Researcher: The target is a distal tail protein, or possibly one domain of it, from an unclassified tailed phage of the Caudoviricetes. The binder is a nanobody.

The target sequence is MKVTEPTDTINATAGATFAYNGEARLVHNAETIIDYTGWGIACHIRDHRGKLLSEVTCAWLDATRGLFTLTVAKADTVAWQPGRYYTDIQFTTPDGSVSVNTPPTTVIVRAGITHDV

The starting nanobody is QVQLQESGGGLVQAGGSLRLSCAASERPVSDYNVGWFRQAPGREREFLAQIAAVNGEAYYAESVKDRTTISRDNAKNTVYLEMNNLNADDTGIYFCAAARVFYPGKEEYFSYWGQGTQVTVSS

This is the structural model for those sequences.
Amino acid sequence: MKVTEPTDTINATAGATFAYNGEARLVHNAETIIDYTGWGIACHIRDHRGKLLSEVTCAWLDATRGLFTLTVAKADTVAWQPGRYYTDIQFTTPDGSVSVNTPPTTVIVRAGITHDV
Amino acid sequence: QVQLQESGGGLVQAGGSLRLSCAASERPVSDYNVGWFRQAPGREREFLAQIAAVNGEAYYAESVKDRTTISRDNAKNTVYLEMNNLNADDTGIYFCAAARVFYPGKEEYFSYWGQGTQVTVSS
Repeated sequence: MKVTEPTDTINATAGATFAYNGEARLVHNAETIIDYTGWGIACHIRDHRGKLLSEVTCAWLDATRGLFTLTVAKADTVAWQPGRYYTDIQFTTPDGSVSVNTPPTTVIVRAGITHDV
Repeated sequence: QVQLQESGGGLVQAGGSLRLSCAASERPVSDYNVGWFRQAPGREREFLAQIAAVNGEAYYAESVKDRTTISRDNAKNTVYLEMNNLNADDTGIYFCAAARVFYPGKEEYFSYWGQGTQVTVSS
């Protein structure tokens, strides 16, 4: 898994589609995993107290290459209150025996200026 | 808060086919990973197929993959399950379910469930 820079900040706008594409490159026993066929992906966005802001919709764009997408539709982000939130991605092996969480990333939510399109 | 409603069940002859519909409301069905499960009386619920959010990639239980097709029609906000060459072991209640988590076949990760539709396969 490649994590963004040390500041690890995603800027989001309430009322806009939240969309992020990524590439998983987990390392286990010095081997890089490329093919994620059958692996699970889960992603939550929460505030500092652990209250859920959103459960993110997760899907593989191409599991054989570790390419995934994370989305929250604008119909759901319209309810997001501006503020600082945190997220990570949990990947789980096909047999369920191992789960790996990415390092946390900060999500800064701001109000939109252009509304209602 | 997607809401799901299955339809298309009923009595089917052995060797025949079924086509079930899972109509979604309140949210676009393409925003979710959608799966079909079934349950025979006295048995655990069994995963059949799943269609992924967004790109619509299909995943199948090995036991049924050669005779099963899952598809999605975004204009009708509906996911379909088609299964051919039915036999008595296919009798049961068929459920559709939706999840934001992607994890094929793991029913505990599906948060939104339909009421189910009965399929009965006769000789």

What does the site look like?

Modeller: It is mostly strands and loops. The target's Glu55 to Leu61 run through it, with Gly40 to Ala42 alongside, Thr92 to Gly96 on one flank and the helical Asp76 on the other. Numbering is sequential along each chain, not an antibody scheme. All structures and outcomes here are computed predictions, with no lab measurement behind them.

Researcher: What does Arg100→Tyr in the nanobody's CDR3 do?

Modeller: Arg100 lies against the target's Glu55 and Thr57, hydrogen-bonds to Thr57, pairs backbone to backbone with Cys58 and forms a salt bridge with Asp76. With tyrosine, predicted binding is far weaker, and no reliable pose emerges. A rigid, neutral ring probably suits this acidic patch poorly.

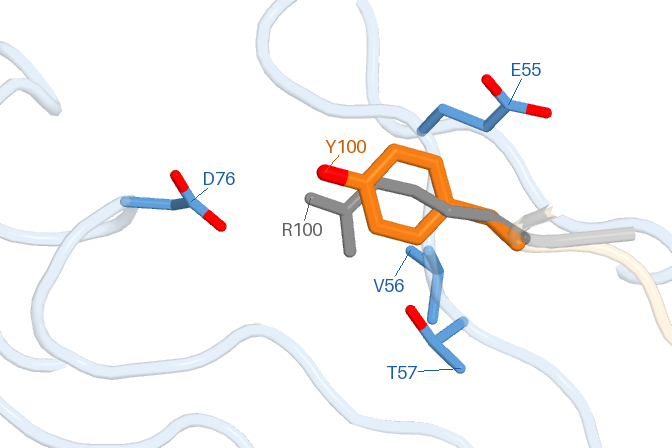
Arg100→Tyr laid onto the earlier pose near target Glu55, Thr57 and Asp76, with the old side chain gray, the new one orange and target residues blue. These views use one predicted model apiece and draw its polar contacts as dashes; some don't hold up in repeat predictions, and the text doesn't count them.

Researcher: And Asn33→Asp + Tyr103→Asn?

Modeller: Asn33 in CDR1 hydrogen-bonds to the backbone of target Cys58. Tyr103 in CDR3 rests on the target's Gly40, Thr92 and Pro94 and hydrogen-bonds to the backbone of Thr93, Pro94 and Gly96. The pair comes out far behind in the prediction, with an uncertain placement. Aspartate lacks asparagine's hydrogen-bond donor, and asparagine lacks tyrosine's reach, so either swap could be responsible.

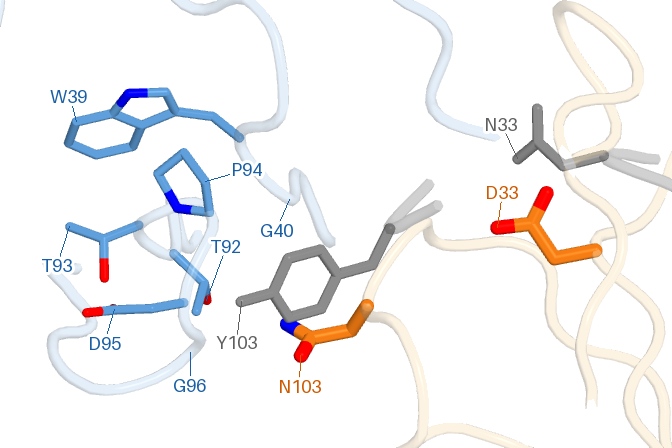
Asn33→Asp + Tyr103→Asn, with target Gly40 and Thr92 to Gly96.

Researcher: How does Phe102→Leu fare?

Modeller: This CDR3 phenylalanine covers the target's Cys58, Ala59 and Trp60, while its backbone bonds to that of Ile41. Predicted binding is about the same. Leucine keeps all those contacts, suggesting that hydrophobic bulk can serve without a ring.

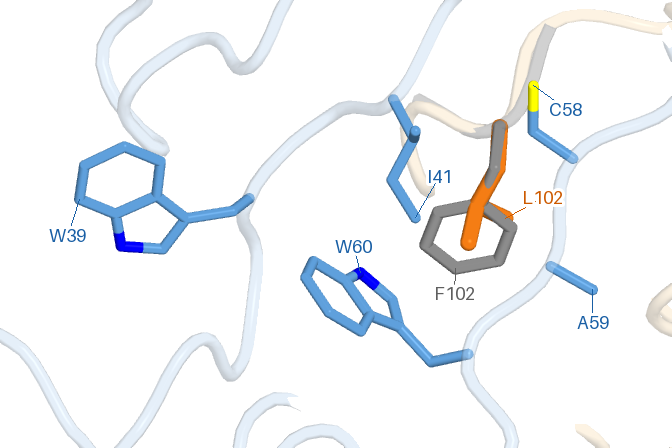
Phe102→Leu beside target Ile41, Cys58, Ala59 and Trp60.

Researcher: What about Tyr59→Gly + Arg100→Tyr?

Modeller: The nanobody's Tyr59, in CDR2, only grazes target Trp60, while Arg100 bridges to Asp76. The predicted effect is strongly negative, and the pose is unresolved. Tyr100 alone already does this, so we learn little about the glycine.

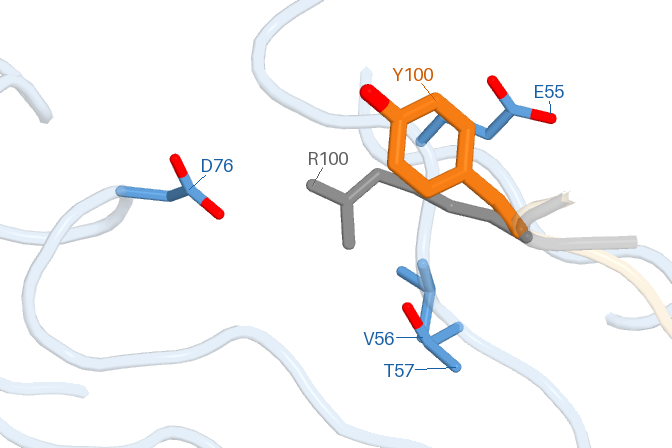
Arg100→Tyr from this variant, laid onto the earlier pose near target Glu55, Thr57 and Asp76.

Researcher: Suppose we take Arg27→Ser + Arg100→Leu.

Modeller: Arg27 in CDR1 and Arg100 both form salt bridges with target Asp76. This variant is far inferior by the score and has no dependable pose. Leaving Asp76 without either positive partner is a plausible cause, though the swaps cannot be judged separately.

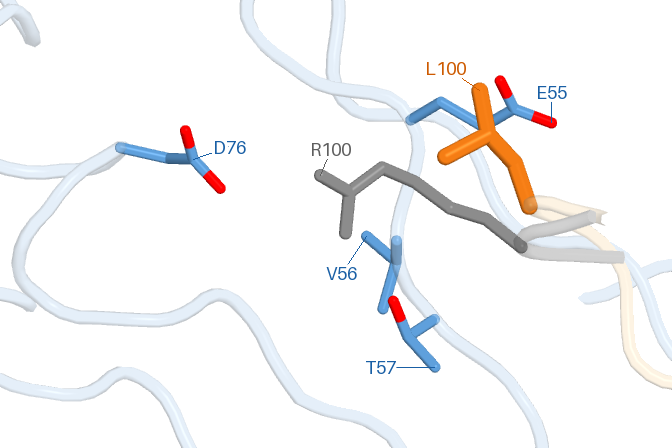
Arg100→Leu laid onto the earlier pose near target Glu55, Thr57 and Asp76.

Researcher: What happens with Asn33→Gln + Ala99→Ser?

Modeller: Asn33 bonds to the target's Cys58 backbone, and Ala99 in CDR3 has no consistent target contact. Predicted binding is weaker, and the placement is doubtful. The longer glutamine might misplace its amide, or serine might disturb the loop.

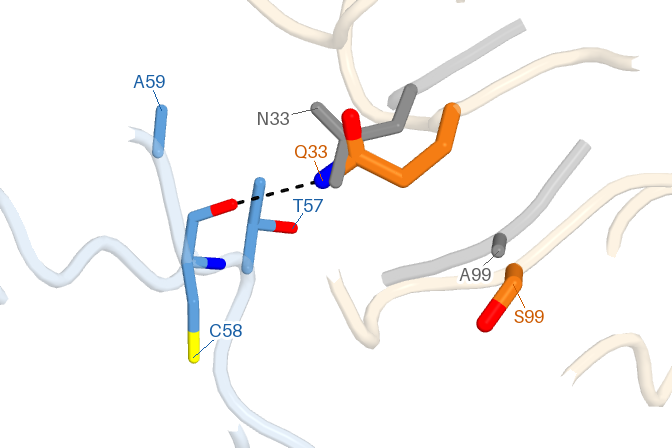
Asn33→Gln + Ala99→Ser, with target Thr57, Cys58 and Ala59.

Researcher: And Arg100→Lys?

Modeller: The arginine contacts target Glu55, Thr57, Cys58 and Asp76. Lysine comes out ahead in the prediction, and this variant becomes the current lead. It keeps the salt bridge, the backbone pairing and the packing, gives up the Thr57 hydrogen bond and adds contact with Val56. Its slimmer tip may fit the strand better while still delivering the charge.

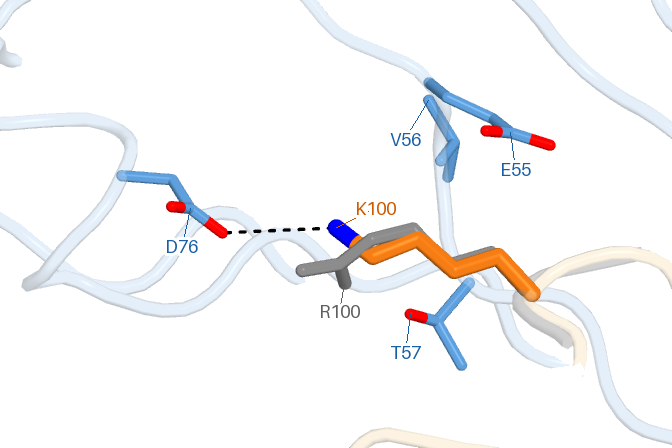
Arg100→Lys among target Glu55, Val56, Thr57 and Asp76.

Researcher: How about Val54→Asp in CDR2?

Modeller: Val54 just brushes target Thr71. Against the current lead, predicted binding is much weaker, with no trustworthy pose. So light a contact hardly explains that, but a charge here may be costly to shield from water.

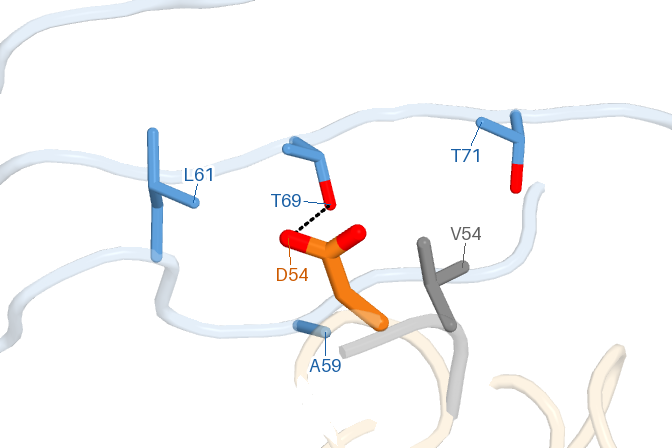
Val54→Asp near target Ala59, Leu61, Thr69 and Thr71.

Researcher: What does Ala58→Thr + Lys100→Arg give?

Modeller: The nanobody's Ala58, in CDR2, makes no lasting contact, while Lys100 lies along target Glu55 to Thr57. The variant is inferior by the score. Thr58 stays clear of the target, and arginine regains the Thr57 hydrogen bond but loses the packing on Val56 and Thr57. That agrees with the earlier preference for lysine, although threonine may contribute.

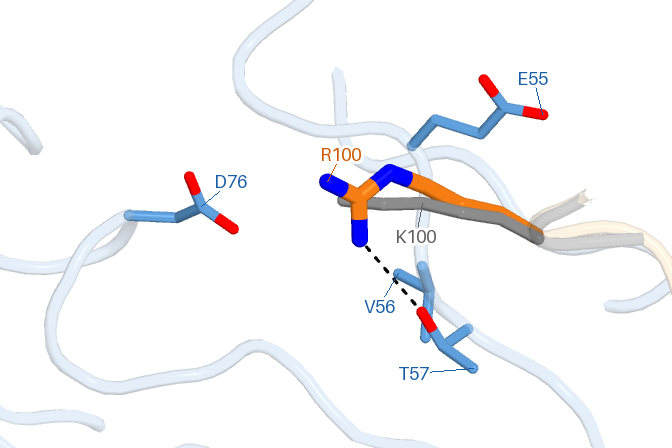
Lys100→Arg beside target Glu55, Val56, Thr57 and Asp76.

Researcher: And Ala53→Gln + Lys100→Asn?

Modeller: Ala53 in CDR2 lightly touches target Thr57 and Ala59, and Lys100 reaches Asp76. The predicted effect is heavily negative. Gln53 settles against Thr57, and the nanobody's Val54 gains contact with target Ala59 and Thr69, but its Phe102 loses Cys58. Asn100 keeps the Cys58 backbone pairing and bonds to Thr57, without the salt bridge. The missing charge is a likely cause, though glutamine may also shift the fit.

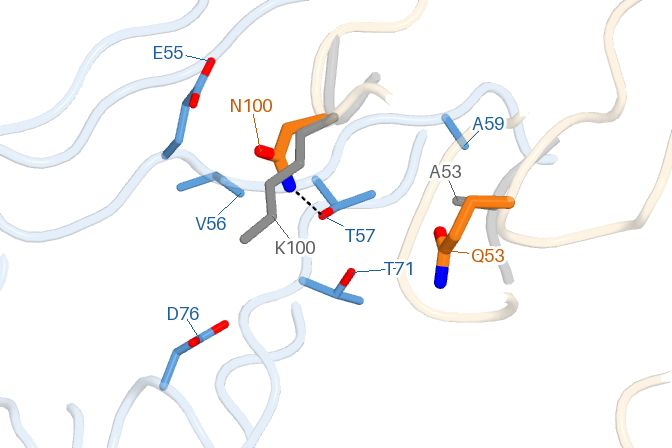
Ala53→Gln + Lys100→Asn, with target Glu55, Thr57, Ala59 and Asp76.

Researcher: What about Val54→Ile?

Modeller: Valine has only its glancing contact with target Thr71. The variant comes out level in the prediction. Isoleucine touches Thr71 just as lightly, so the extra carbon seems to find nothing to fill.

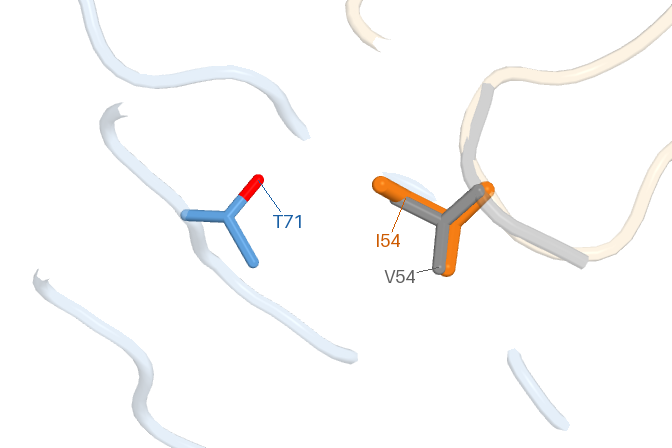
Val54→Ile beside target Thr71.

Researcher: Where does Lys100→Val land?

Modeller: Lysine stretches along target Glu55 to Thr57 and bridges to Asp76. Valine falls far behind in the prediction, leaving the pose undetermined. Short and neutral, it presumably supplies neither the reach nor the charge.

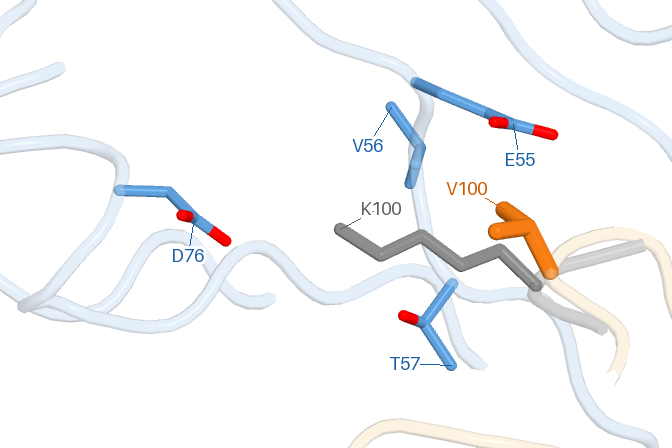
Lys100→Val laid onto the earlier pose near target Glu55, Thr57 and Asp76.

Researcher: What comes of Glu57→Leu + Tyr109→Lys?

Modeller: Neither the nanobody's Glu57 in CDR2 nor its Tyr109 in CDR3 contacts the target consistently. Predicted binding is stronger, so both swaps join Lys100 in the current lead. Leu57 skims target Trp60 and Leu61, while Lys109 makes no stable contact. Leucine may suit that hydrophobic edge, and both swaps make the nanobody more positive, which could help at a site with acidic residues. Neither can take the credit alone.

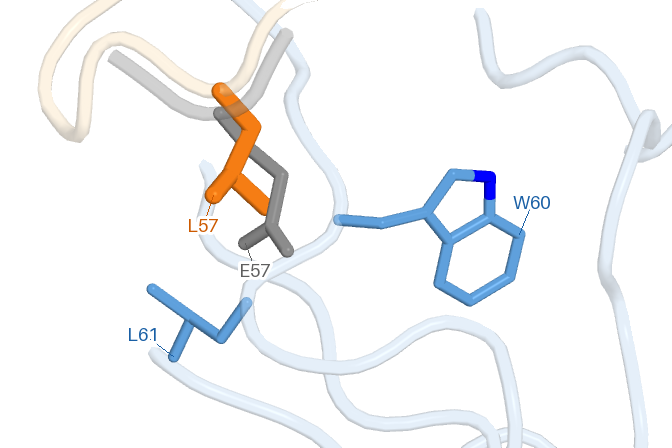
Glu57→Leu next to target Trp60 and Leu61.

Researcher: And Val101→Thr in CDR3?

Modeller: Val101 sits against target Ala42. The predicted effect is neutral, and valine stays. Threonine, similar in shape, keeps that contact. The nanobody's Tyr103 gains packing on Ala42 and hydrogen bonds to target Gln90 and Thr92, but loses its bonds to the Thr93 and Pro94 backbone, and Phe102 loses Cys58. These changes may roughly cancel.

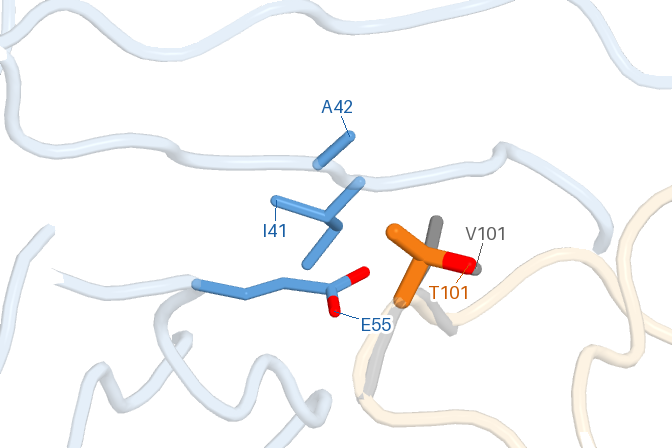
Val101→Thr near target Ile41, Ala42 and Glu55.

Researcher: How does Val54→Ile behave on the current lead?

Modeller: Valine still sits at the fringe of target Thr71. Predicted binding is again essentially unchanged, and isoleucine makes the same faint contact. Either branched hydrophobic residue appears to fit.

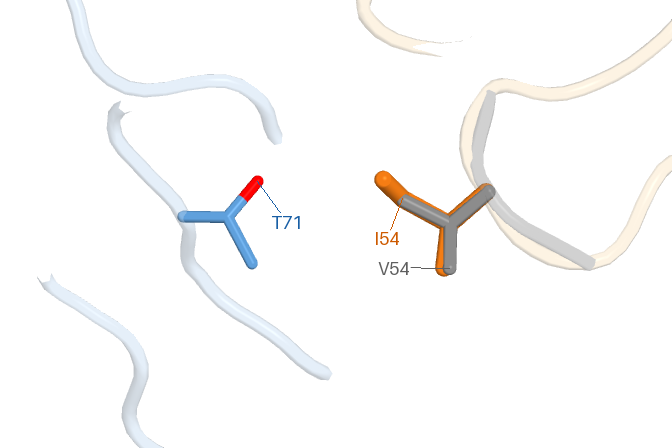
Val54→Ile with target Thr71.

Researcher: What does Tyr103→Gln do?

Modeller: Tyrosine spans target Gly40, Thr92 and Pro94, with hydrogen bonds to the backbone of that Thr93 to Gly96 loop. Glutamine is on a par by the score and is not carried forward. It retains the Gly40 and Thr92 packing and the Thr93 bond, which may be enough. The ring thus looks dispensable, though that does not clear the shorter asparagine in the earlier pair.

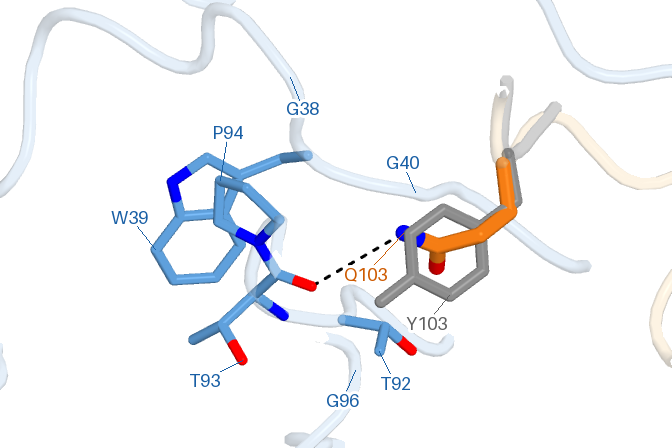
Tyr103→Gln among target Gly40, Thr92, Thr93, Pro94 and Gly96.

Researcher: And Arg27→His?

Modeller: Arg27 shares target Asp76 with Lys100. The prediction puts histidine about even, so arginine remains. His27 hardly reaches Asp76, suggesting that this salt bridge is optional while Lys100 provides its own.

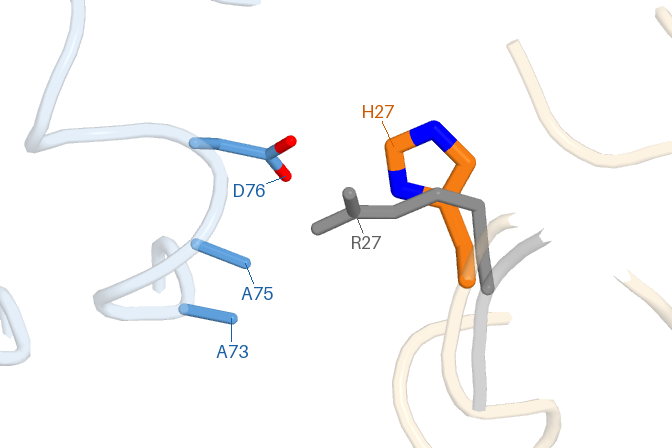
Arg27→His near target Ala73, Ala75 and Asp76.

Researcher: What about Phe102→Tyr?

Modeller: Phenylalanine lies over target Cys58, Ala59 and Trp60, with its backbone paired to Ile41. Tyrosine is superior by the score and enters the current lead. It keeps the same contacts, and the nanobody's Asn55 now also presses against target Leu61. No hydrogen bond appears for the new hydroxyl, so the contacts do not fully explain the gain, though a subtle reseating is possible.

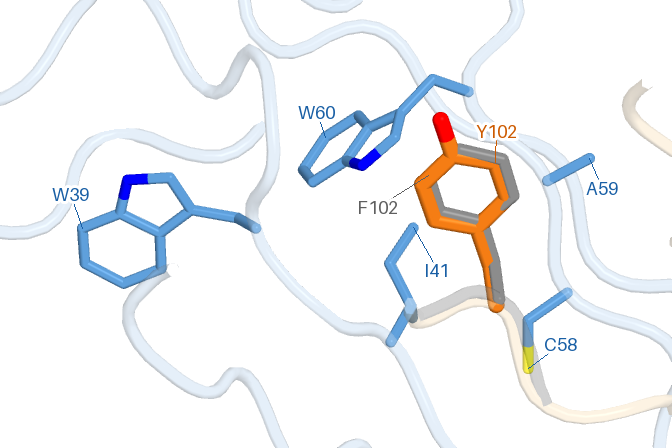
Phe102→Tyr beside target Ile41, Cys58, Ala59 and Trp60.

Researcher: Which design is best overall?

Modeller: That one, carrying Glu57→Leu + Arg100→Lys + Phe102→Tyr + Tyr109→Lys. Its predicted binding is far stronger than the starting nanobody's, and its interface is modelled with confidence.

Its sequence is QVQLQESGGGLVQAGGSLRLSCAASERPVSDYNVGWFRQAPGREREFLAQIAAVNGLAYYAESVKDRTTISRDNAKNTVYLEMNNLNADDTGIYFCAAAKVYYPGKEEKFSYWGQGTQVTVSS

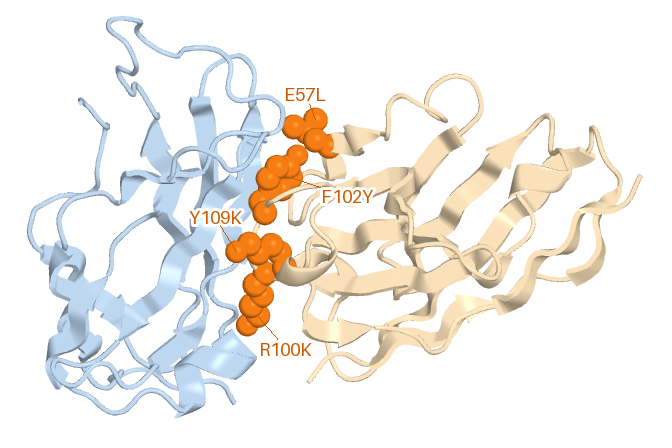
The whole final complex, with the target pale blue, the nanobody pale orange and side chains that differ from the start as orange spheres.

Researcher: So what does this target want from a binder?

Modeller: The predictions favor a CDR3 whose positions 100 to 103 carry the interface, with backbone pairing to target Cys58 and Ile41. Position 100 calls for a long, positive side chain reaching Asp76, with lysine preferred to arginine. Position 101 accepts a small branched residue against Ala42. At 102, tyrosine does best over Cys58 to Trp60, with phenylalanine and leucine also workable. At 103, tyrosine or glutamine can pack on Gly40 and Thr92 and bond to the neighbouring backbone.

Around that core, the nanobody's Asp31, Asn33 and Asn55 hydrogen-bond along the target's Thr57 to Leu61 strand, and its Tyr59 rests on target Gly38. Leu57 and Lys109 are favored as a pair, while position 27 tolerates histidine. The predictions argue against a neutral residue at 100 and against aspartate at 54, where valine or isoleucine fits. They also suggest caution about replacing Asn33, although that evidence comes only from paired swaps.